Nanobody design against an EF-hand domain-containing protein from Physalacriaceae

The target was an EF-hand domain-containing protein from Physalacriaceae, possibly a single domain of it: MPARLLDEEGDITPEFEAALRVMFAKYASPSSNTLSRAQIQQYFLDTNGVPSPDSEIDEIMEFMDIDEDTGNLTFGGFMQIYQLQTENDEAETWKDLEKHGYNRDLQQN

The starting nanobody, numbered sequentially rather than by an antibody scheme, was: QVQLVESGGGSVQAGGSLRLSCAASGSLSDFAGLAWFRQAPGKGREGVAVIFSRTLYSDAVKGRFTISQDNAKNTLYLQMNSLKPEDTAMYYCAAKKGSKDSFGRSYLFNFEYWGQGTQVTVSS

The two are predicted to dock like this:
């Protein structure tokens, strides 16, 4: 069976969180541990093969958890994106994970 | 082709309640996502509440505001309780029809339709 991404309450599982942290860390600024708008766009480009519309990124940054000092997306905000996406369409999340090298057991091969 | 019109804004003292309405010209059941955003003078726009597969609220309004929809009336609502002066803003409703674009890509947001807004003013 594939690894669980969300628990019974709809919260991200520890295994999924660990994978997301690795994916986030590839793009985040080391000093702030946050994603700038440009870093978010690079993440989407690499993950989806095309950039996201500016309005999508604007609205993500208007809704998700943002670091007050930088205005950048926190890891908590990154997890909020994936919680919503996974509840809406788990298959899209598995495509993202596979693009970043994760198998169905959430291990990198 | 979809028009969204907000109403129900106004002035209220802190601690009060208001219910905003957003009437849609099309069927609300056809939308993949429905939301309220707000913008105070001199500030950036911020998200308030959204309905997708789950309902999400900003931290600023959790426990005080409730988003809901009435598909029979084609109306989206925002019930605002325990209002604070910080809630003073122009409130906009927004909708997106599909979860995927014409190339089959999914977006969480990228709202396509926006109302003109309704003003909420909360005095201390």
């Amino acid at each position: 069976m594939p690894a669980r991404l969300l628990d019974e309450e709809g919260d991200i599982t520890p295994e999924f969180e660990a994978a997301l942290r690795v994916m986030f860390a590839k793009y985040a600024s080391p000093s702030s541990n946050t994603l700038s708008r440009a870093q978010i766009q690079q993440y989407f480009l690499d993950t989806n093969g095309v950039p996201s519309p500016d309005s999508e990124i604007d609205e993500i940054m208007e809704f998700m958890d943002i670091d007050e000092d930088t205005g950048n997306l926190t890891f908590g905000g990154f997890m909020q994106i994936y919680q919503l996406q996974t509840e809406n369409d788990e298959a899209e999340t598995w495509k993202d994970l596979e693009k970043h090298g994760y198998n169905r057991d959430l291990q990198q091969n | 082709q979809v028009q969204l019109v907000e109403s129900g804004g106004g002035s209220v003292q802190a601690g009060g309640s208001l219910r905003l309405s957003c009437a849609a010209s099309g069927s609300l059941s056809d939308f993949a996502g429905l939301a309220w955003f707000r913008q105070a003078p001199g500030k950036g726009r911020e998200g308030v509440a959204v309905i997708f597969s789950r309902t999400l609220y900003s931290d600023a309004v959790k426990g005080r505001f409730t988003i809901s929809q009435d598909n029979a009336k084609n109306t989206l609502y925002l019930q605002m309780n325990s209002l604070k002066p910080e809630d003073t803003a122009m409130y906009y409703c927004a909708a997106k029809k599909g979860s995927k674009d014409s190339f089959g890509r999914s977006y969480l947001f990228n709202f396509e339709y926006w109302g003109q807004g309704t003003q909420v003013t909360v005095s201390s």

All structures and binding effects here were computed, and only experiments could confirm them.

Mutant 1 changed the nanobody's CDR3: S to P at position 99, S to N at 106 and N to E at 110. S99 had grazed target N88, S106 had rested on E92, and N110 had hydrogen-bonded to S55, E56 and E59. Predicted affinity increased, and this mutant replaced the start as the reference, the design on which further changes were made and judged. P99 now lay against target D89, while N106 and E110 made only faint contact. Proline may have steadied the loop, but no change was isolated.

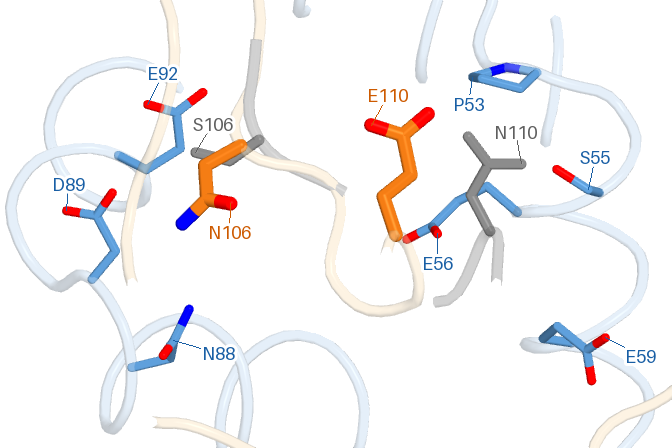
N to E at 110 and S to N at 106, with old side chains gray, new ones orange, and target residues including E56 and E92 blue. Throughout, dashed lines are the polar contacts of just the one model drawn; the text goes by what most predictions agree on, which may be fewer bonds.

Mutant 2 combined Y to W at position 107 with F to V at 109. Y107 had touched target S52, P53 and E56, and F109 had sat among E56, E59, I60, F63 and M64. The result was a large predicted loss. The nanobody shifted, W107 moved to target M64 and L84, and V109 lacked the contacts with I60, F63 and M64. Valine was probably too small for that hydrophobic patch.

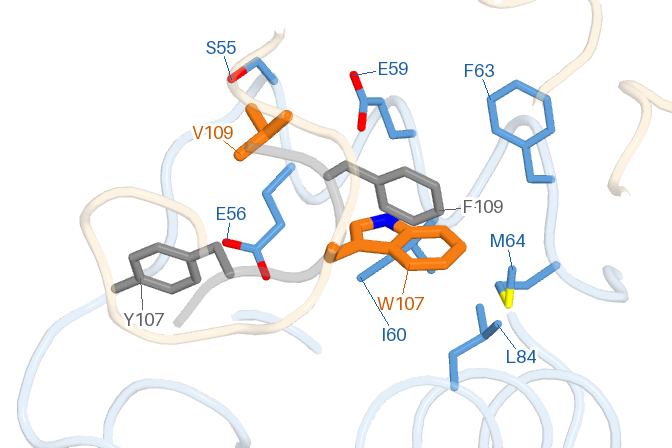
F to V at 109 and Y to W at 107, with target I60, F63, M64 and L84.

Mutant 3 carried Y to K at position 57 and L to K at 108. Y57 had brushed target E62 and F63, while L108 had contacted L84 and made a backbone hydrogen bond to E56. The pair was predicted to be strongly deleterious, and no reliable complex emerged. Burying a charge beside target L84 was a plausible cause.

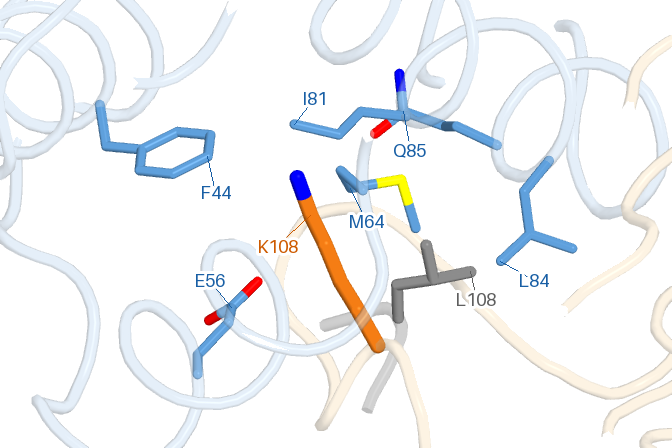
L to K at 108, with target E56, I81 and L84.

Mutant 4 changed K to R at position 97 and G to P at 98, neither of which had consistently touched the target. A predicted gain made it the reference. The new residues also lacked stable target contacts, so direct interactions did not explain the result. Replacing flexible glycine with proline may have stiffened CDR3 in a useful shape.

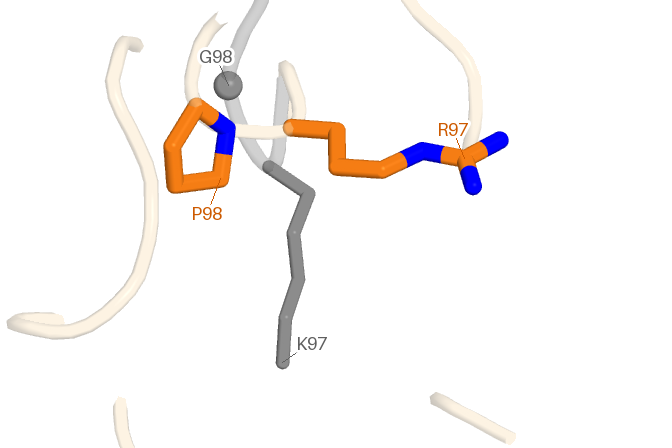
G to P at 98 and K to R at 97, with no target residue near enough to draw.

Mutant 5 changed R to T at position 54 and S to H at 58, both in CDR2. R54 had hydrogen-bonded to target E9, G10 and Q83, touched L84 and formed a salt bridge with E87; S58 had leaned on E62. Predicted affinity decreased sharply. T54 reached only target E87, and H58 skimmed E62 and F63. Threonine likely lacked the length and charge to sustain arginine's network.

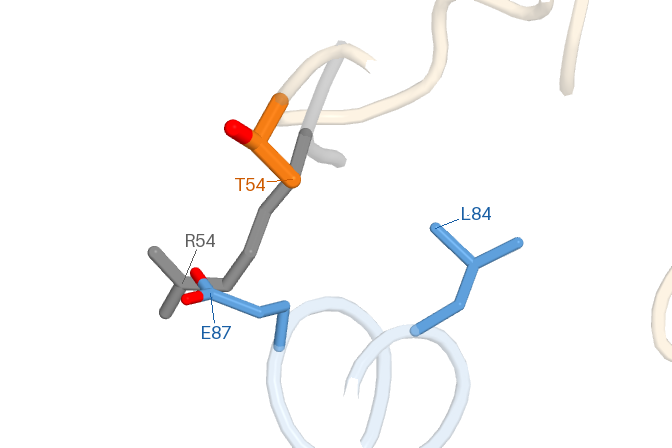
R to T at 54 with target L84 and E87, the old binder overlaid on the new pose.

Mutant 6 paired S to R at position 58 with N to Q at 106. S58 had contacted target E62, and in this reference N106 had hydrogen-bonded to D89 and E92. A large predicted loss followed. R58 bonded to the backbone of target E62, but Q106 held no stable contact and binder P99 left target D89. Either longer side chain may have disturbed the fit.

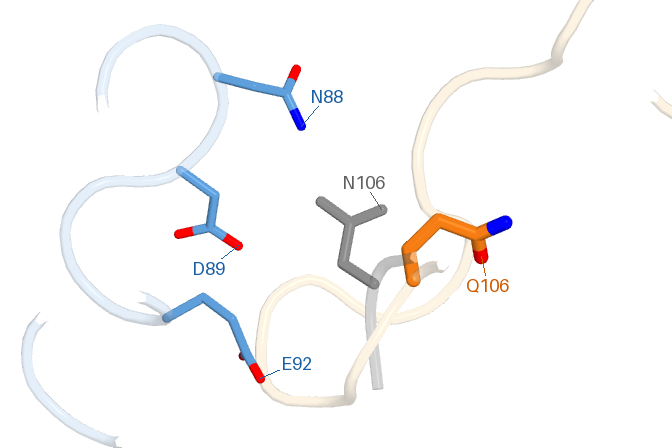
N to Q at 106, with target N88, D89 and E92.

Mutant 7 changed R to S at position 54 and N to S at 106, replacing the residues bonded around target E87 and D89, respectively. Predicted affinity fell steeply. S54 managed a hydrogen bond to target E87, and S106 had no lasting partner. As in mutant 5, losing arginine's reach and salt bridge probably contributed.

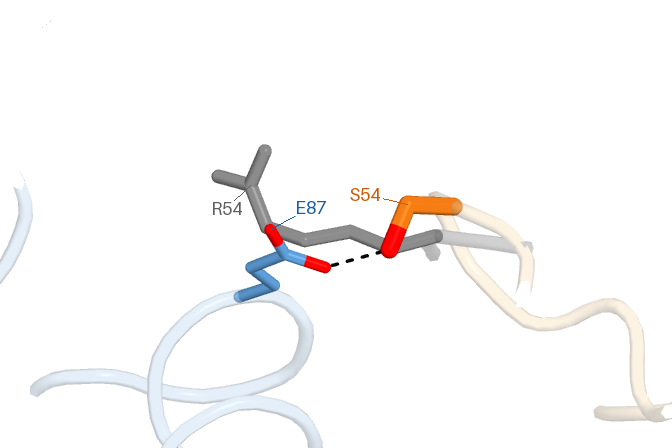
R to S at 54 with target E87, the old binder overlaid on the new pose.

Mutant 8 carried Y to W at position 107 and E to D at 112. Y107 had lain against target S52, P53 and E56, while E112 had no regular target contact. The pair was predicted to be beneficial and became the reference. W107 kept those neighbours and added target F44 and P51, while D112 stayed unengaged. The larger ring probably covered more nonpolar surface, which suggested that valine had been the main problem in mutant 2.

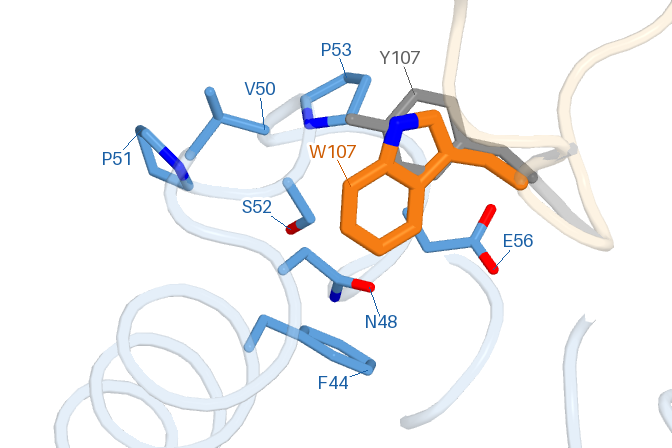
Y to W at 107, with target F44, P51, S52, P53 and E56.

Mutant 9 changed L to Y at position 56 and L to I at 108. L56 had touched target F63, and L108 had engaged E56 and L84. The changes were predicted to be neutral and were not kept. Y56 added target M64 and L84, and I108 added N88, but binder R54 lost Q83 and L84. The new contacts may simply have offset the lost ones.

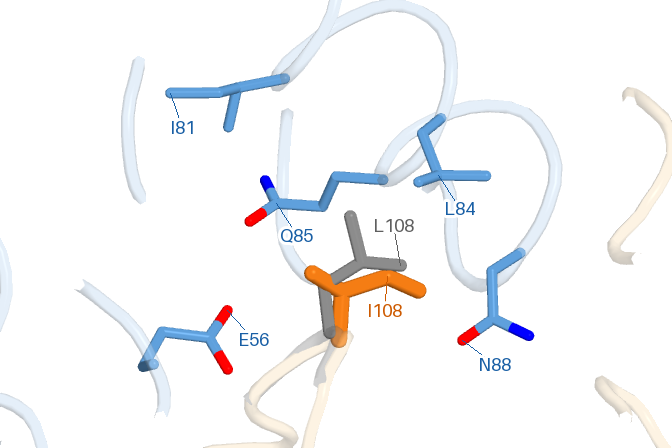
L to I at 108, with target E56, L84 and N88.

Mutant 10 combined N to G at position 106 with L to F at 108. N106 had hydrogen-bonded to target D89, and L108 had met E56 and L84. The predicted loss was large. G106 only grazed target E56, and F108 kept L84 but lost the backbone bond to E56. A looser backbone, a bulkier side chain or both may have distorted the loop.

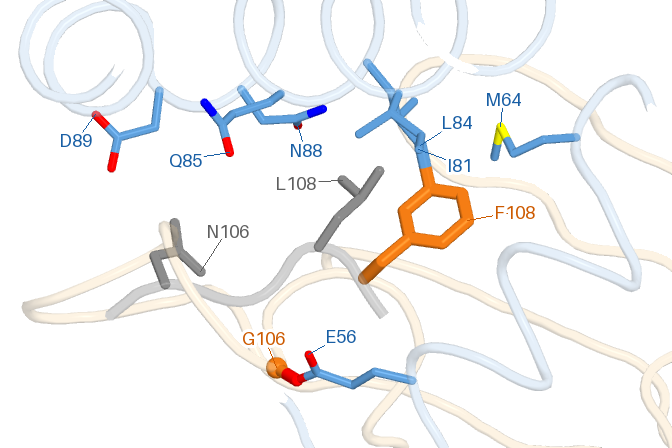
L to F at 108 and N to G at 106, with target E56, L84 and D89.

Mutant 11 changed A to T at position 32, V to E at 50 and Y to F at 57. A32 had brushed target N88, V50 had rested on F63, and Y57 had skimmed E62 and F63. Predicted affinity was essentially unchanged, and the reference stayed. T32 hydrogen-bonded to target N88, E50 kept F63 but sat near negatively charged E59, and F57 remained peripheral. The new bond and the repulsion may have cancelled.

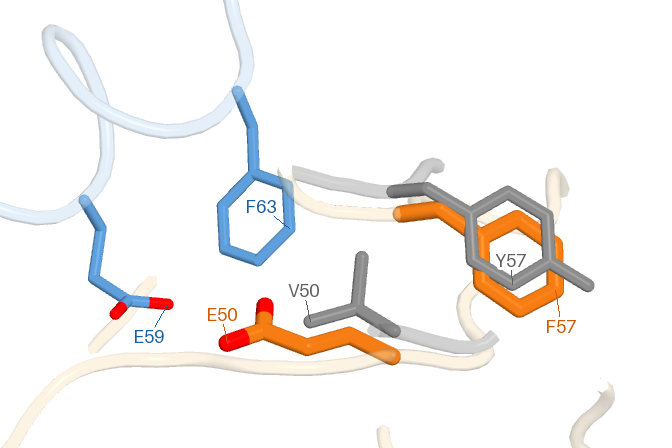
V to E at 50 and Y to F at 57, with target E59 and F63.

Mutant 12 changed W to Y at position 107 and E to R at 110. W107 had spanned target F44, P51 to P53 and E56, and E110 had touched P53. The prediction was neutral, so neither change was kept. Y107 gave up target F44 and P51, and R110 lightly touched E56. A positive charge near that acidic surface might have compensated for the smaller ring.

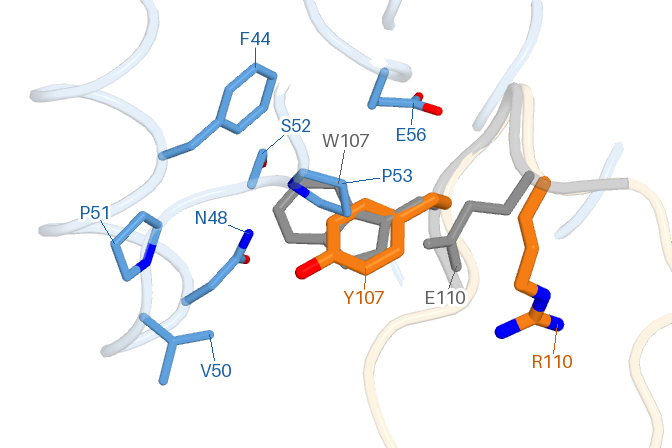
W to Y at 107 and E to R at 110, with target F44, P51, P53 and E56.

Mutant 13 carried L to Y at position 108 and E to W at 110, where the old side chains had touched target L84 and P53, respectively. It was predicted to be highly deleterious, and the nanobody could not be placed with confidence. Together with mutant 10, this suggested little room for a ring at 108, although the tryptophan could also have interfered.

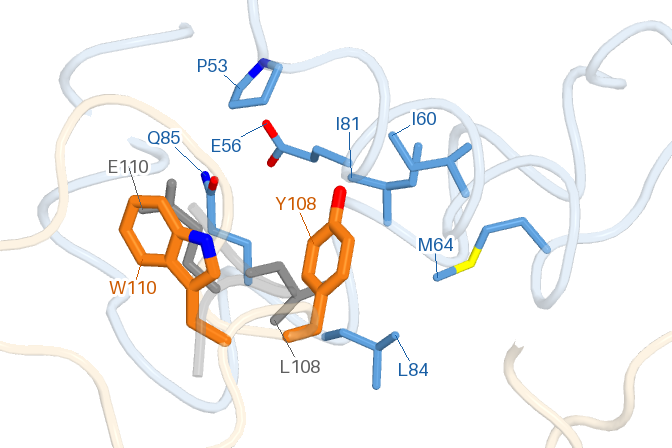
L to Y at 108 and E to W at 110, with target P53, E56 and L84.

Mutant 14 changed F to L at position 52 and R to G at 105. F52 had contacted target L84, while R105 had hydrogen-bonded to N48 and Q85 and formed salt bridges with E92 and D96. Predicted affinity decreased. L52 only brushed target N88, and G105 kept none of arginine's partners. Both the lost packing and the lost charge pairing could have contributed.

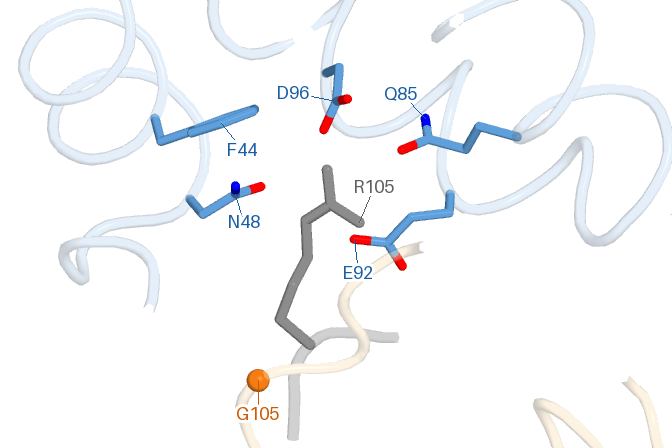
R to G at 105, with target N48, Q85, E92 and D96.

Mutant 15 paired R to K at position 105 with N to K at 106. R105 had engaged target N48, Q85, E92 and D96, and N106 had bonded to D89. There was no clear predicted gain or loss, and the reference was retained. K105 preserved the hydrogen bond to target N48 and the salt bridge with E92, while K106 found no stable partner. Positive charge seemed to suit this acidic region even without all of arginine's contacts.

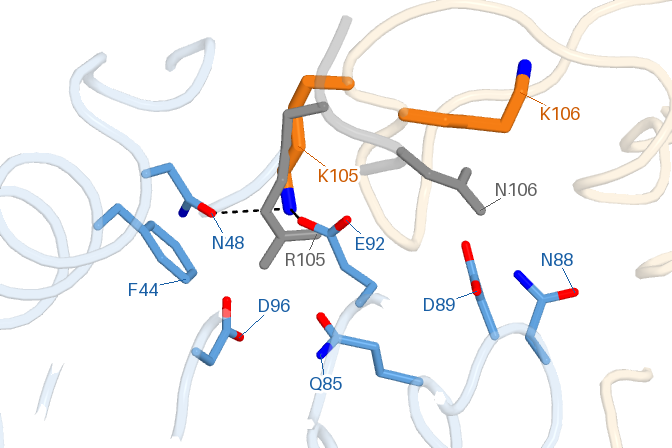
R to K at 105 and N to K at 106, with target N48, D89, E92 and D96.

Mutant 16 changed R to W at position 105 and F to A at 109. R105 had paired with target E92 and D96, and F109 had covered I60, F63 and M64. Predicted affinity dropped greatly, with no dependable binding geometry. Removing the salt bridges and a hydrophobic anchor together probably left CDR3 too little grip.

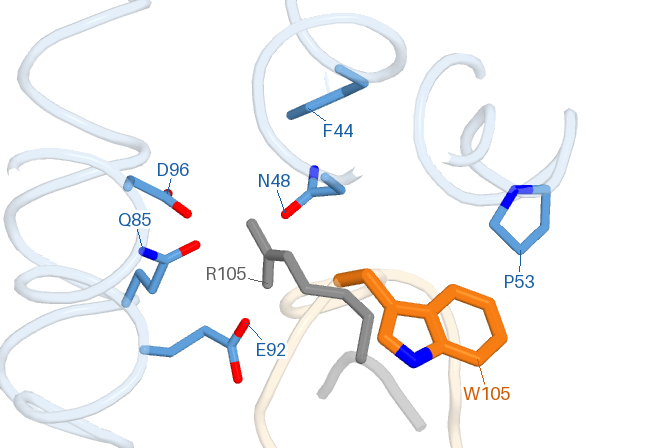
R to W at 105 with target N48, E92 and D96, the mutant overlaid on the reference pose.

Mutant 17 combined S to R at position 58 with P to S at 99. S58 had rested against target E62, and P99 against D89. This gave a large predicted loss. The nanobody shifted, R58 bonded to the backbone of target E62, and S99 held no lasting contact. Arginine at 58, shared with mutant 6, may have been too bulky, and losing proline may have loosened CDR3.

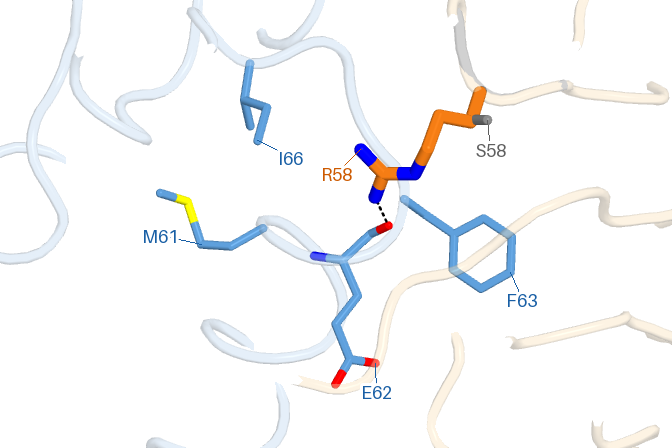
S to R at 58 with target E62 and F63, the old binder overlaid on the new pose.

Mutant 18 changed F to Y at position 52, W to Y at 107 and L to H at 108. F52 and L108 had both touched target L84, and W107 had covered the patch around F44 and P53. The combination was predicted to be severely deleterious and yielded no trustworthy complex. Since earlier references had carried Y107, the more polar rings beside target L84 were the likelier cause.

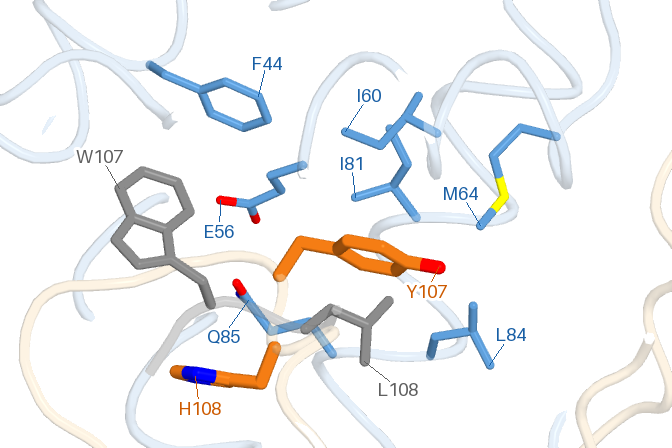
W to Y at 107 and L to H at 108, with target F44, E56 and L84.

Mutant 19 changed P to R at position 99, F to K at 109 and E to L at 110. P99 had touched target D89, F109 the patch around F63, and E110 had met P53. Predicted affinity decreased greatly, and the binding mode was uncertain. Lysine was probably a poor match for the hydrophobic patch, though its effect was not isolated.

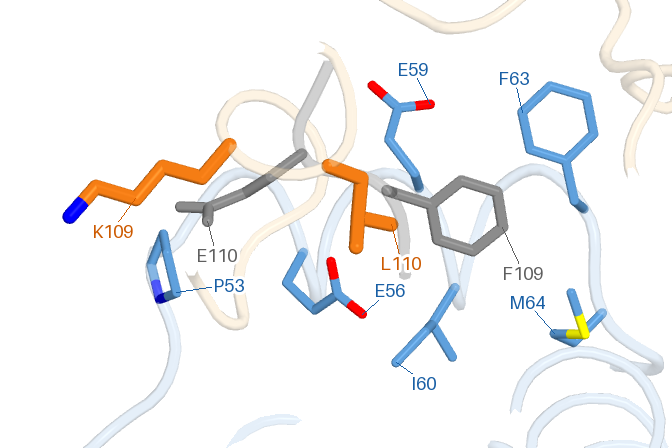
F to K at 109 and E to L at 110 with target P53, I60, F63 and M64, the mutant overlaid on the reference pose.

The best design was mutant 8, with a confidently modelled interface and a large predicted gain over the start. It carried K to R at position 97, G to P at 98, S to P at 99, S to N at 106, Y to W at 107, N to E at 110 and E to D at 112.

Its sequence was: QVQLVESGGGSVQAGGSLRLSCAASGSLSDFAGLAWFRQAPGKGREGVAVIFSRTLYSDAVKGRFTISQDNAKNTLYLQMNSLKPEDTAMYYCAAKRPPKDSFGRNWLFEFDYWGQGTQVTVSS

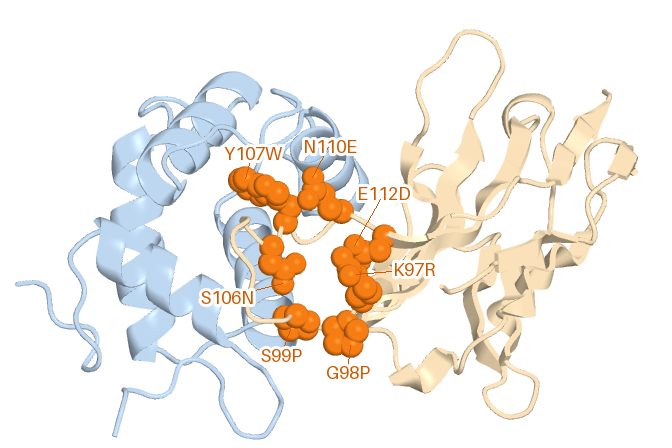
The final complex, with the target pale blue, the binder pale orange and side chains differing from the start as orange spheres.

Because changes always came in groups, preferences at single positions remained inferences. The predictions favored a hydrophobic core in the binder's CDR3: an aromatic ring at 107 against target P53, with tryptophan also reaching F44; leucine or isoleucine at 108 against target L84; and phenylalanine at 109 against target I60, F63 and M64. Around it, they favored long positive side chains, with arginine at 54 facing target D11 and E87, and arginine or lysine at 105 facing target E92. Prolines at binder positions 98 and 99 and a small serine at 58 appeared to support the fit, while 106 and 110 tolerated some polar alternatives. The predictions disfavored designs that shortened binder R54, removed the charge at 105, enlarged 58, put a ring or charge at 108, or placed a small or charged residue at 109.